Researcher: This site on a bacterial acetylxylan esterase asks a binder to deal with exposed loop backbone, charges of both signs and hydrophobic side chains, all close together. Which side chains suit such a mixed surface?

The target sequence is: MPTRSLSLAWPILLLTVTMSARATCQAAEPVELRLWPGDAPGATGDEPTDVPTITVYQADPATSTGAAIVICPGGGYGALAMDHEGHQVARWLNSIGITGVILKYRLGSSGYRHPVMLTDAQRAIRTVRQEADAWGIDPARVGVLGFSAGGHLASTVGTHFDAGDPDAADPVDRQGSRPDLMILGYPVVALATEYAHGGSKRNLLGEDPPEELVESLSNERMVTPETPPTFLVHTNEDEGVPAENSLLFVLSLREAGVPVEFHLFEGGRHGLGLGNGLPDLGIGPDTAFSAWPGLCQAWLGKHGFLDRK

The starting minibinder, 64 residues long, is: SYLRQFFDSDEELDEFLDLSKNDKKKFLKELAKKKGFTAEQAQRFFEYFYYLVDEEEEKRRRKR

Computed backbone of the complex, before any changes:
């Protein structure tokens, strides 16, 4: 009889064992939750587009910092770029120990106008704080992140906030809405200027909005000393949202004494998200722009978001 | 432009940009189908492609 164990000489099995360690490491299962158990304030129907939600990517308990960031994907207030400006970002935040919370906010394309989108974003921040104990979150380290029009929404939350209503019947509404920091990727900001993104302005405010309403949502004009610390990234080649949106906001933040970090890359078109592209669909990375998450990670560390509890 | 790579010519791109919103959506669905994308891949592609179209439209708007 052969002296060797023929089944034990199946070296393919040993190769699969080394691959198995990688194959079992996957992202935490995200959980999608309605922001309101009943109809959201101002809902005009019960379709998915009338139901704002959050998708929660809880950081691994073994590596969690206890910080959380609400993510506002872009799409001109007319659509939501849920993958490269949502799910990819939440997974990146998890990789650095931060809970990612993707906001599906109501849109102008579904007939909604300001302040509905702001209400949804504020509710997301209040919800994270209300659920902080259950989710292993430090309620004093809840940030907001937004891209493009989602950057307008994030910067609106950062310039239009409250401490919550301690007498509210709904415990969520007792929580404050001020984000502890902001991260803005190629944001729409300056709606009252020539640099405004026309599609976002129309979707948010409708046709021919009153001048004073537009000015109140040109967020570079709404910065105060109480505006949270802010990180911005933009490109000089962005032809969708001119870099002046970021430049004007940075100038206002500096004038108000608000901590700010800003990276203006020379190259890159609008809407790159993390800059990693969609490789499985044949869309490659932008090598220079894709440096920004590492720069942001260092800044988050400076602001205590990487401190483990 | 980066959008140009999805068309055979500048003229074809210009014709696409002049399409109605519904006809643009129809074109993108057919493109995703031709590429053999799953429903999830098609949605991710459509989200990413939106920014390519938006950039061209804002560029054209700002020329005036």
């Amino acid at each position: 009889m052969p002296t060797r164990s023929l089944s034990l000489a199946w070296p393919i099995l040993l190769l699969t064992v080394t691959m198995s360690a990688r194959a079992t490491c996957q992202a935490a299962e995200p959980v999608e939750l309605r922001l309101w158990p009943g109809d959201a304030p101002g809902a005009t129907g019960d379709e998915p587009t009338d139901v704002p939600t959050i998708t929660v990517y809880q950081a691994d308990p073994a590596t969690s910092t206890g910080a959380a960031i609400v993510i506002c994907p872009g799409g001109g207030y007319g659509a939501l770029a849920m993958d490269h400006e949502g799910h990819q970002v939440a997974r990146w935040l998890n990789s650095i120990g931060i809970t990612g919370v993707i906001l599906k906010y109501r849109l102008g394309s579904s007939g909604y106008r300001h302040p509905v989108m702001l209400t949804d974003a504020q509710r997301a921040i209040r919800t994270v704080r209300q659920e902080a104990d259950a989710w292993g979150i430090d309620p004093a380290r809840v940030g907001v992140l937004g891209f493009s029009a989602g950057g307008h929404l994030a910067s609106t939350v950062g310039t239009h906030f409250d401490a919550g209503d301690p007498d509210a019947a709904d415990p969520v509404d007792r929580q404050g809405s001020r984000p502890d920091l902001m991260i803005l990727g190629y944001p729409v900001v300056a709606l009252a200027t020539e640099y405004a993104h026309g599609g976002s302005k129309r979707n948010l405010l409708g046709e021919d909005p009153p001048e004073e309403l537009v000015e109140s949502l040109s967020n570079e004009r709404m910065v105060t000393p109480e505006t949270p610390p802010t990180f911005l990234v933009h490109t000089n080649e962005d032809e969708g949202v001119p870099a002046e949106n970021s430049l004007l906001f940075v100038l206002s933040l500096r004038e108000a004494g608000v901590p700010v970090e800003f990276h203006l890359f020379e190259g890159g078109r609008h809407g790159l998200g993390l800059g990693n592209g969609l490789p499985d669909l044949g869309i490659g990375p932008d090598t220079a722009f894709s440096a920004w998450p590492g720069l942001c990670q260092a800044w988050l560390g400076k602001h205590g978001f990487l401190d483990r509890k | 432009s980066y959008l140009r790579q999805f068309f055979d010519s500048d003229e074809e791109l210009d014709e696409f940009l002049d399409l109605s919103k519904n006809d643009k959506k129809k074109f993108l669905k057919e493109l995703a189908k031709k590429k053999g994308f799953t429903a999830e891949q098609a949605q991710r592609f459509f989200e990413y492609f939106y920014y390519l179209v938006d950039e061209e439209e804002e560029k054209r708007r700002r020329k005036r």

Modeller: The structures and binding effects we discuss are computed predictions, not measurements. The binder meets the site mainly through its fourth helix. Each mutant is made from, and compared with, the best design so far, which we call the baseline.

Researcher: Tell me if Glu47Arg in the binder compromises binding.

Modeller: Yes, predicted binding is severely compromised. Glu47, on the fourth helix, rests against target Ala81 and Met82 and hydrogen-bonds to the backbone of Met82 and Asp83. Arginine is longer and positive, and its side chain cannot accept hydrogen bonds, so it probably suits this loop poorly. The mutant cannot be placed reliably on the target, leaving no new contacts to interpret. Glu47 stays.

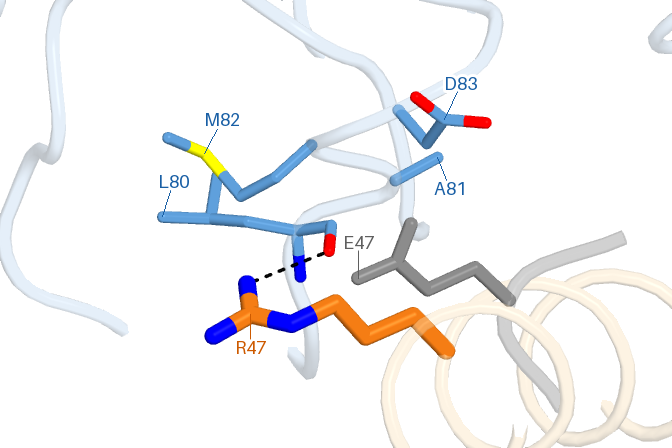
Glu47Arg is shown near target Leu80, Ala81, Met82 and Asp83, with the old side chain gray, the new one orange and target residues blue. Here and below, any dashes link polar atoms that lie close in one sampled model; the text goes by what most predictions agree on, which may be fewer bonds.

Researcher: Would Arg44Asn leave the binder holding the target any differently from the baseline?

Modeller: Yes, more weakly, by prediction. Arg44, a turn earlier on that helix, forms salt bridges with target Asp83 and Asp280. Asparagine still touches Asp83 but has no charge to pair with it. Other contacts shift too, and binder Glu55 loses its hydrogen bond to the backbone of target Glu239. These losses may contribute, and the change is dropped.

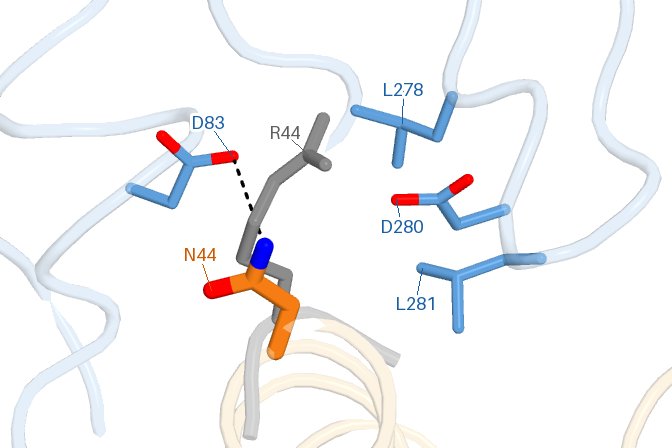
Arg44Asn is shown with target Asp83, Leu278, Asp280 and Leu281.

Researcher: Would the Leu52Glu mutant bind less well than the baseline?

Modeller: No, it is expected to bind about as well. Leu52, on the fourth helix, lies against target Arg269. Glutamate keeps that contact and adds a salt bridge, but binder Glu58 and Arg62 lose contacts with target Gly240, perhaps offsetting the gain. Leucine remains.

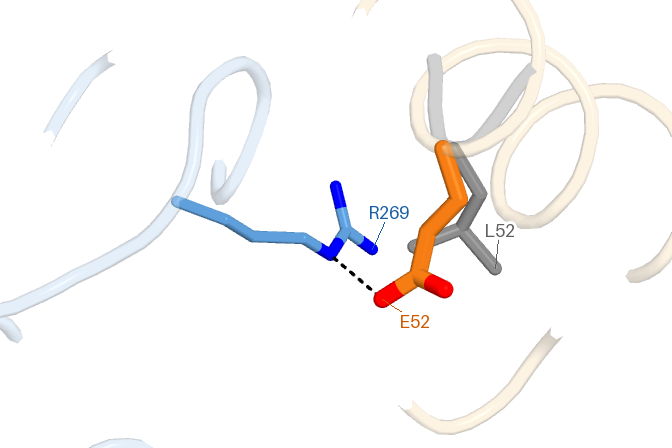
Leu52Glu is shown beside target Arg269.

Researcher: Tell me whether Glu55Gln weakens binding.

Modeller: No, modelled binding is intact and about the same. Glu55, further along the helix, hydrogen-bonds to the backbone of target Glu239 and His270, but sits near the like charge of Asp238. Glutamine removes that repulsion and hydrogen-bonds to Glu239, while giving up the backbone bonds. The effects may cancel, and the baseline stands.

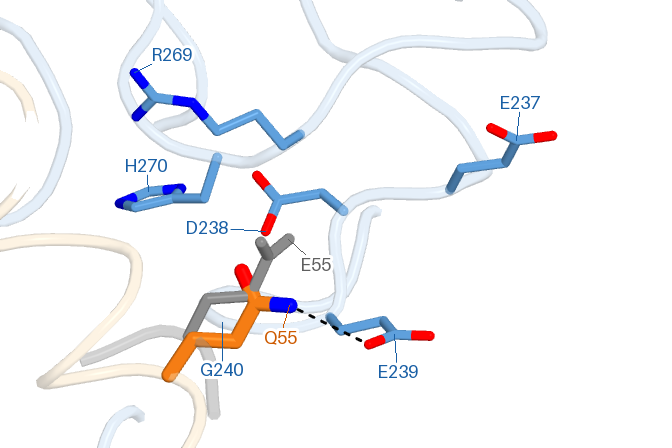
Glu55Gln is shown with target Asp238, Glu239, Gly240, Arg269 and His270.

Researcher: Would Glu55Leu make any difference to binding?

Modeller: Essentially none is predicted. Leucine touches target Glu239, but its side chain makes none of glutamate's hydrogen bonds. That suggests those bonds bring little net benefit when they come with a negative charge near target Asp238. The change is not kept.

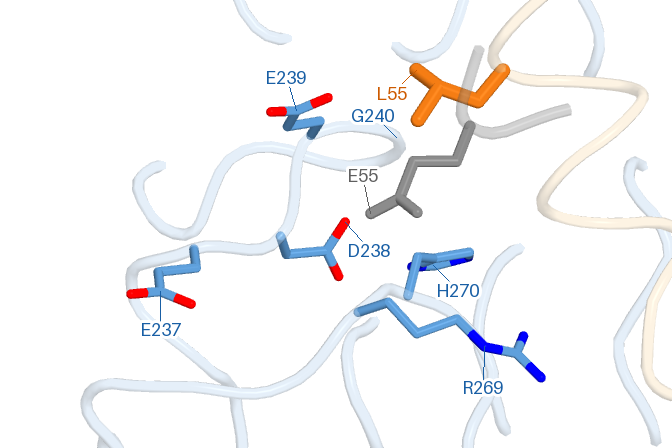
Glu55Leu is shown with target Asp238, Glu239, Gly240, Arg269 and His270.

Researcher: Would the Arg44Val mutant hold the target less well?

Modeller: No, about as well, in the prediction. Valine gives up the salt bridges but nestles against target Asp83, Leu278 and Leu281. Hydrophobic packing plausibly replaces the charge pairing, a compensation that asparagine does not offer. The baseline keeps Arg44.

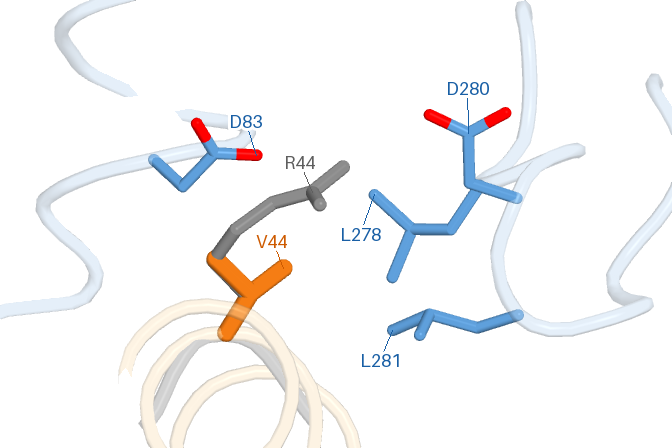
Arg44Val is shown with target Asp83, Leu278, Asp280 and Leu281.

Researcher: Tell me if Glu55Val compromises binding.

Modeller: No, computed binding is about level. Of glutamate's contacts, valine retains only the packing against target Glu239, and binder Arg62 loses its hydrogen bonds to the target backbone. Position 55 thus appears to tolerate acidic, neutral polar and hydrophobic side chains alike. Glutamate stays.

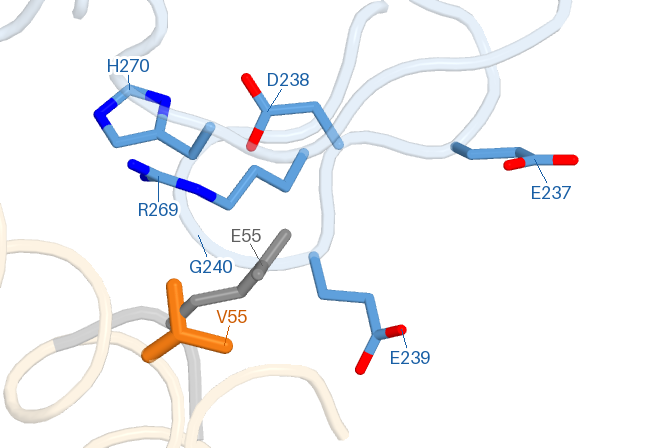
Glu55Val is shown with target Asp238, Glu239, Gly240, Arg269 and His270.

Researcher: Would the binder bind any differently with Tyr2Glu?

Modeller: Yes, it is predicted to bind more strongly. Tyr2, on the first helix, leans against target Arg269. Glutamate preserves the contact and adds a salt bridge, while binder Phe45 gains contact with target Ile283. The charge pair is the likely benefit, and unlike the one from Leu52Glu, it costs no contacts elsewhere. Tyr2Glu joins the baseline.

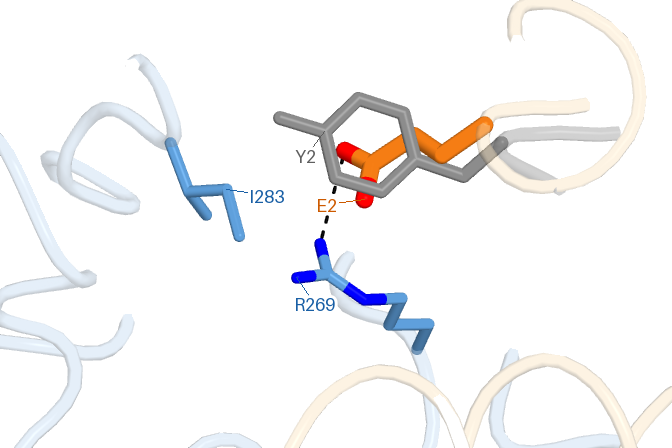
Tyr2Glu is shown with target Arg269 and Ile283.

Researcher: Would the Tyr48Gln mutant bind less well than this new baseline?

Modeller: No, its expected binding is about the same. Tyr48, on the fourth helix, fits against target His84, Arg269, Leu278 and Ile283 and hydrogen-bonds to Arg269. Glutamine touches only target Leu281. That leucine also changes binder partners, leaving Phe37, Gln41 and Arg44 for Gln5, Phe6 and Phe45. The rearrangement may make up for the missing ring, but the change is not carried forward.

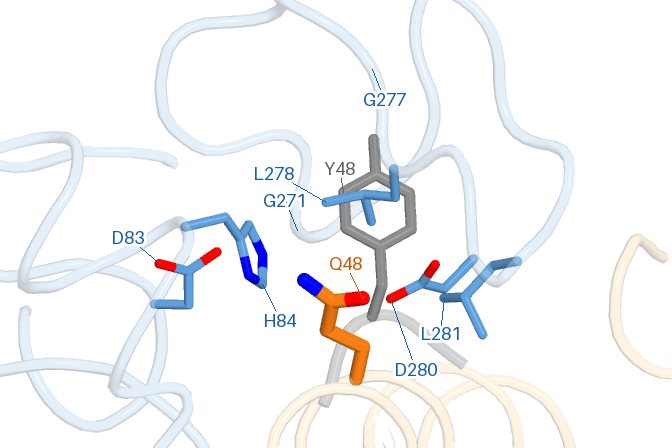
Tyr48Gln is shown with target His84, Gly277, Leu278 and Leu281.

Researcher: Tell me whether Arg62Lys impairs binding.

Modeller: Yes, predicted binding is weaker. Arg62, near the end of the fourth helix, hydrogen-bonds to the backbone of target Glu239 and Gly240 and rests on Pro242. Lysine keeps the charge but finds no lasting contact, and binder Tyr48 loses its hydrogen bond to target Arg269. Arginine's reach and broad, flat tip probably matter. The backbone bonds alone cannot be the explanation, since Glu55Val loses them without a clear cost. Arg62 stays.

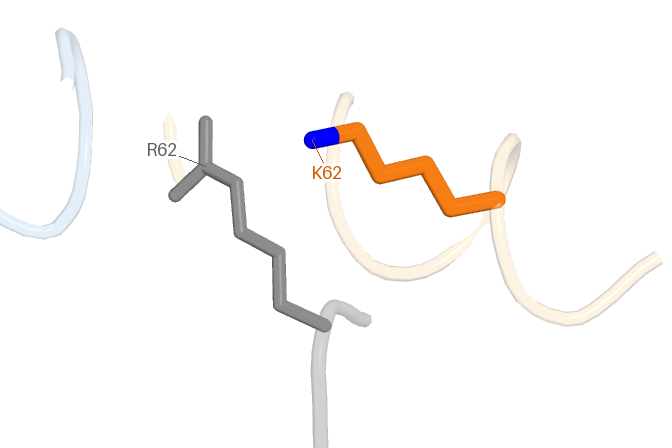
Arg62Lys is shown with the old binder laid onto the new pose, and no target residue is near enough to draw.

Researcher: Would Lys59Ala alter how well the binder binds?

Modeller: Not appreciably, as modelled. Lys59, on the fourth helix, forms a salt bridge with target Glu239. Alanine loses the bridge but still touches that residue. The pair may be worth little, as is common where water competes for the charges. The baseline is unchanged.

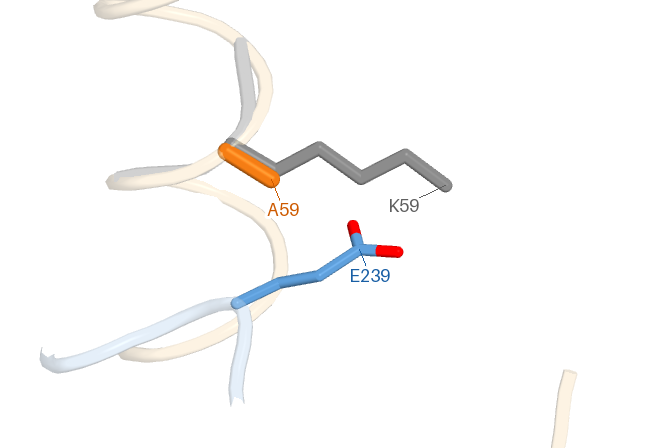
Lys59Ala is shown beside target Glu239.

Researcher: Would the Glu47Ala mutant bind less well than the baseline?

Modeller: Yes, less well, by prediction. Alanine reaches only target Ala81 and loses glutamate's hydrogen bonds to the backbone of Met82 and Asp83. Binder Tyr50 also loses its bond to the backbone of target Gly75. Since both a small and a large replacement do worse, glutamate's grip on this loop probably contributes in its own right. It is retained.

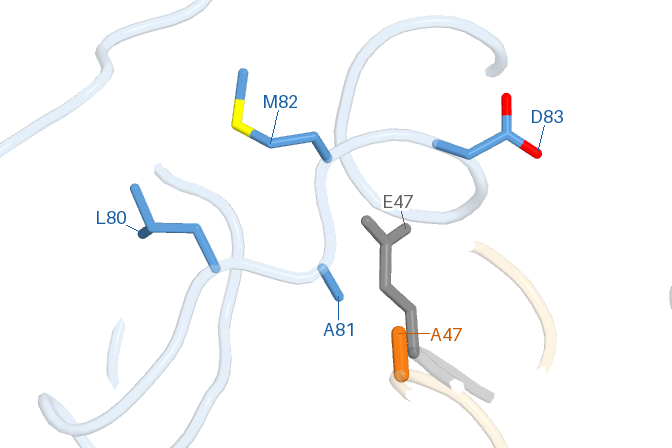
Glu47Ala is shown with target Leu80, Ala81, Met82 and Asp83.

Researcher: Tell me if Tyr48Trp compromises binding.

Modeller: It doesn't; it strengthens predicted binding. Tryptophan keeps tyrosine's packing against target His84, Arg269, Leu278 and Ile283 and extends to Leu272 and Gly277. The hydrogen bond to Arg269 goes, as does some packing by binder Arg44 and Phe45, but the larger ring seems to repay that by covering more of this partly hydrophobic patch. Tyr48Trp joins Tyr2Glu in the baseline.

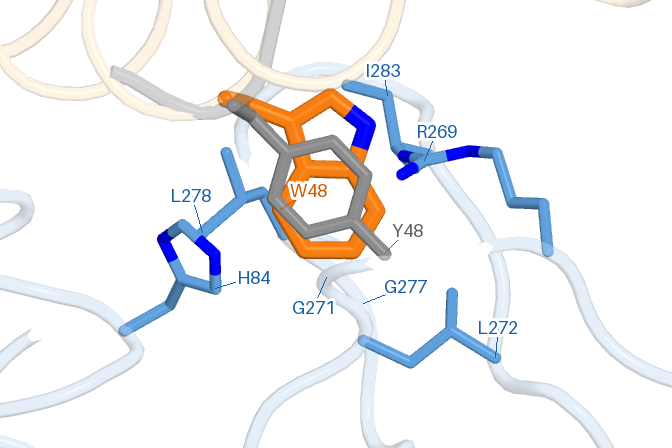
Tyr48Trp is shown with target His84, Arg269, Leu272, Gly277, Leu278 and Ile283.

Researcher: With Trp48 in place, would a Lys59Ala mutant bind any differently from the baseline?

Modeller: No, essentially no differently, in the prediction. Alanine again touches target Glu239 without lysine's salt bridge, and binder Glu55 gains packing against target His270. The bridge looks dispensable here too, but removing it brings no clear advantage, so Lys59 stays.

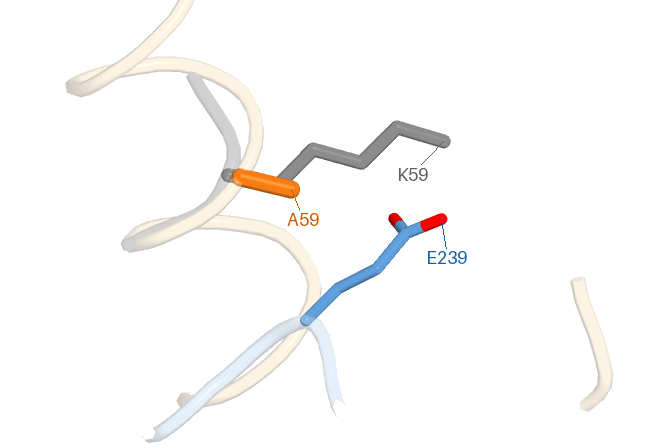
Lys59Ala is shown again beside target Glu239.

Researcher: Which design comes out best overall?

Modeller: It is Tyr2Glu+Tyr48Trp, which is predicted to bind far better than the starting design and has a confidently modelled interface.

Its sequence is: SELRQFFDSDEELDEFLDLSKNDKKKFLKELAKKKGFTAEQAQRFFEWFYYLVDEEEEKRRRKR

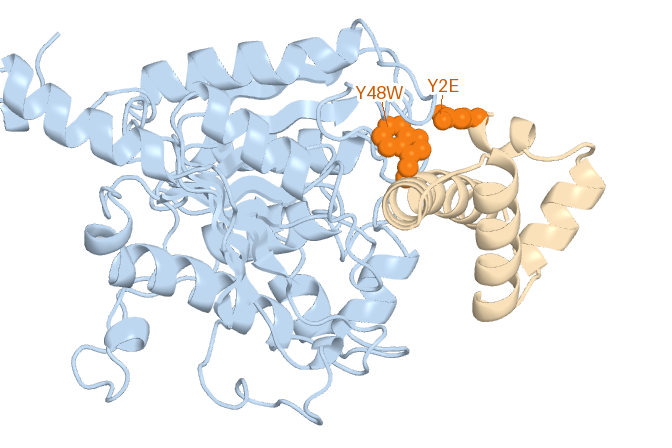
The whole final complex is shown with the target pale blue, the binder pale orange and the Tyr2Glu+Tyr48Trp side chains as orange spheres.

Researcher: So what does this target want from a binder?

Modeller: The predictions favor a helix that combines polar contacts to the target's loop backbone with broad aromatic packing. On the binder, that means glutamate at 47 for the backbone of target Met82 and Asp83, arginine at 62 for the loop from Glu239 to Pro242, and tryptophan at 48 for the patch around Leu272, Leu278 and Ile283. From the first helix, they favor glutamate at 2 to pair with target Arg269. Binder Tyr51 also makes extensive contact, including with target Gly75, Glu85 and His270, though no mutant tests its importance.

Other binder positions allow more choice. Position 44 accepts arginine's charge pairing or valine's packing, 52 takes leucine or glutamate, 55 tolerates varied chemistry, and 59 does as well with alanine as with lysine. The predictions argue against arginine or alanine at 47, asparagine at 44, and lysine at 62, where keeping the positive charge is not enough.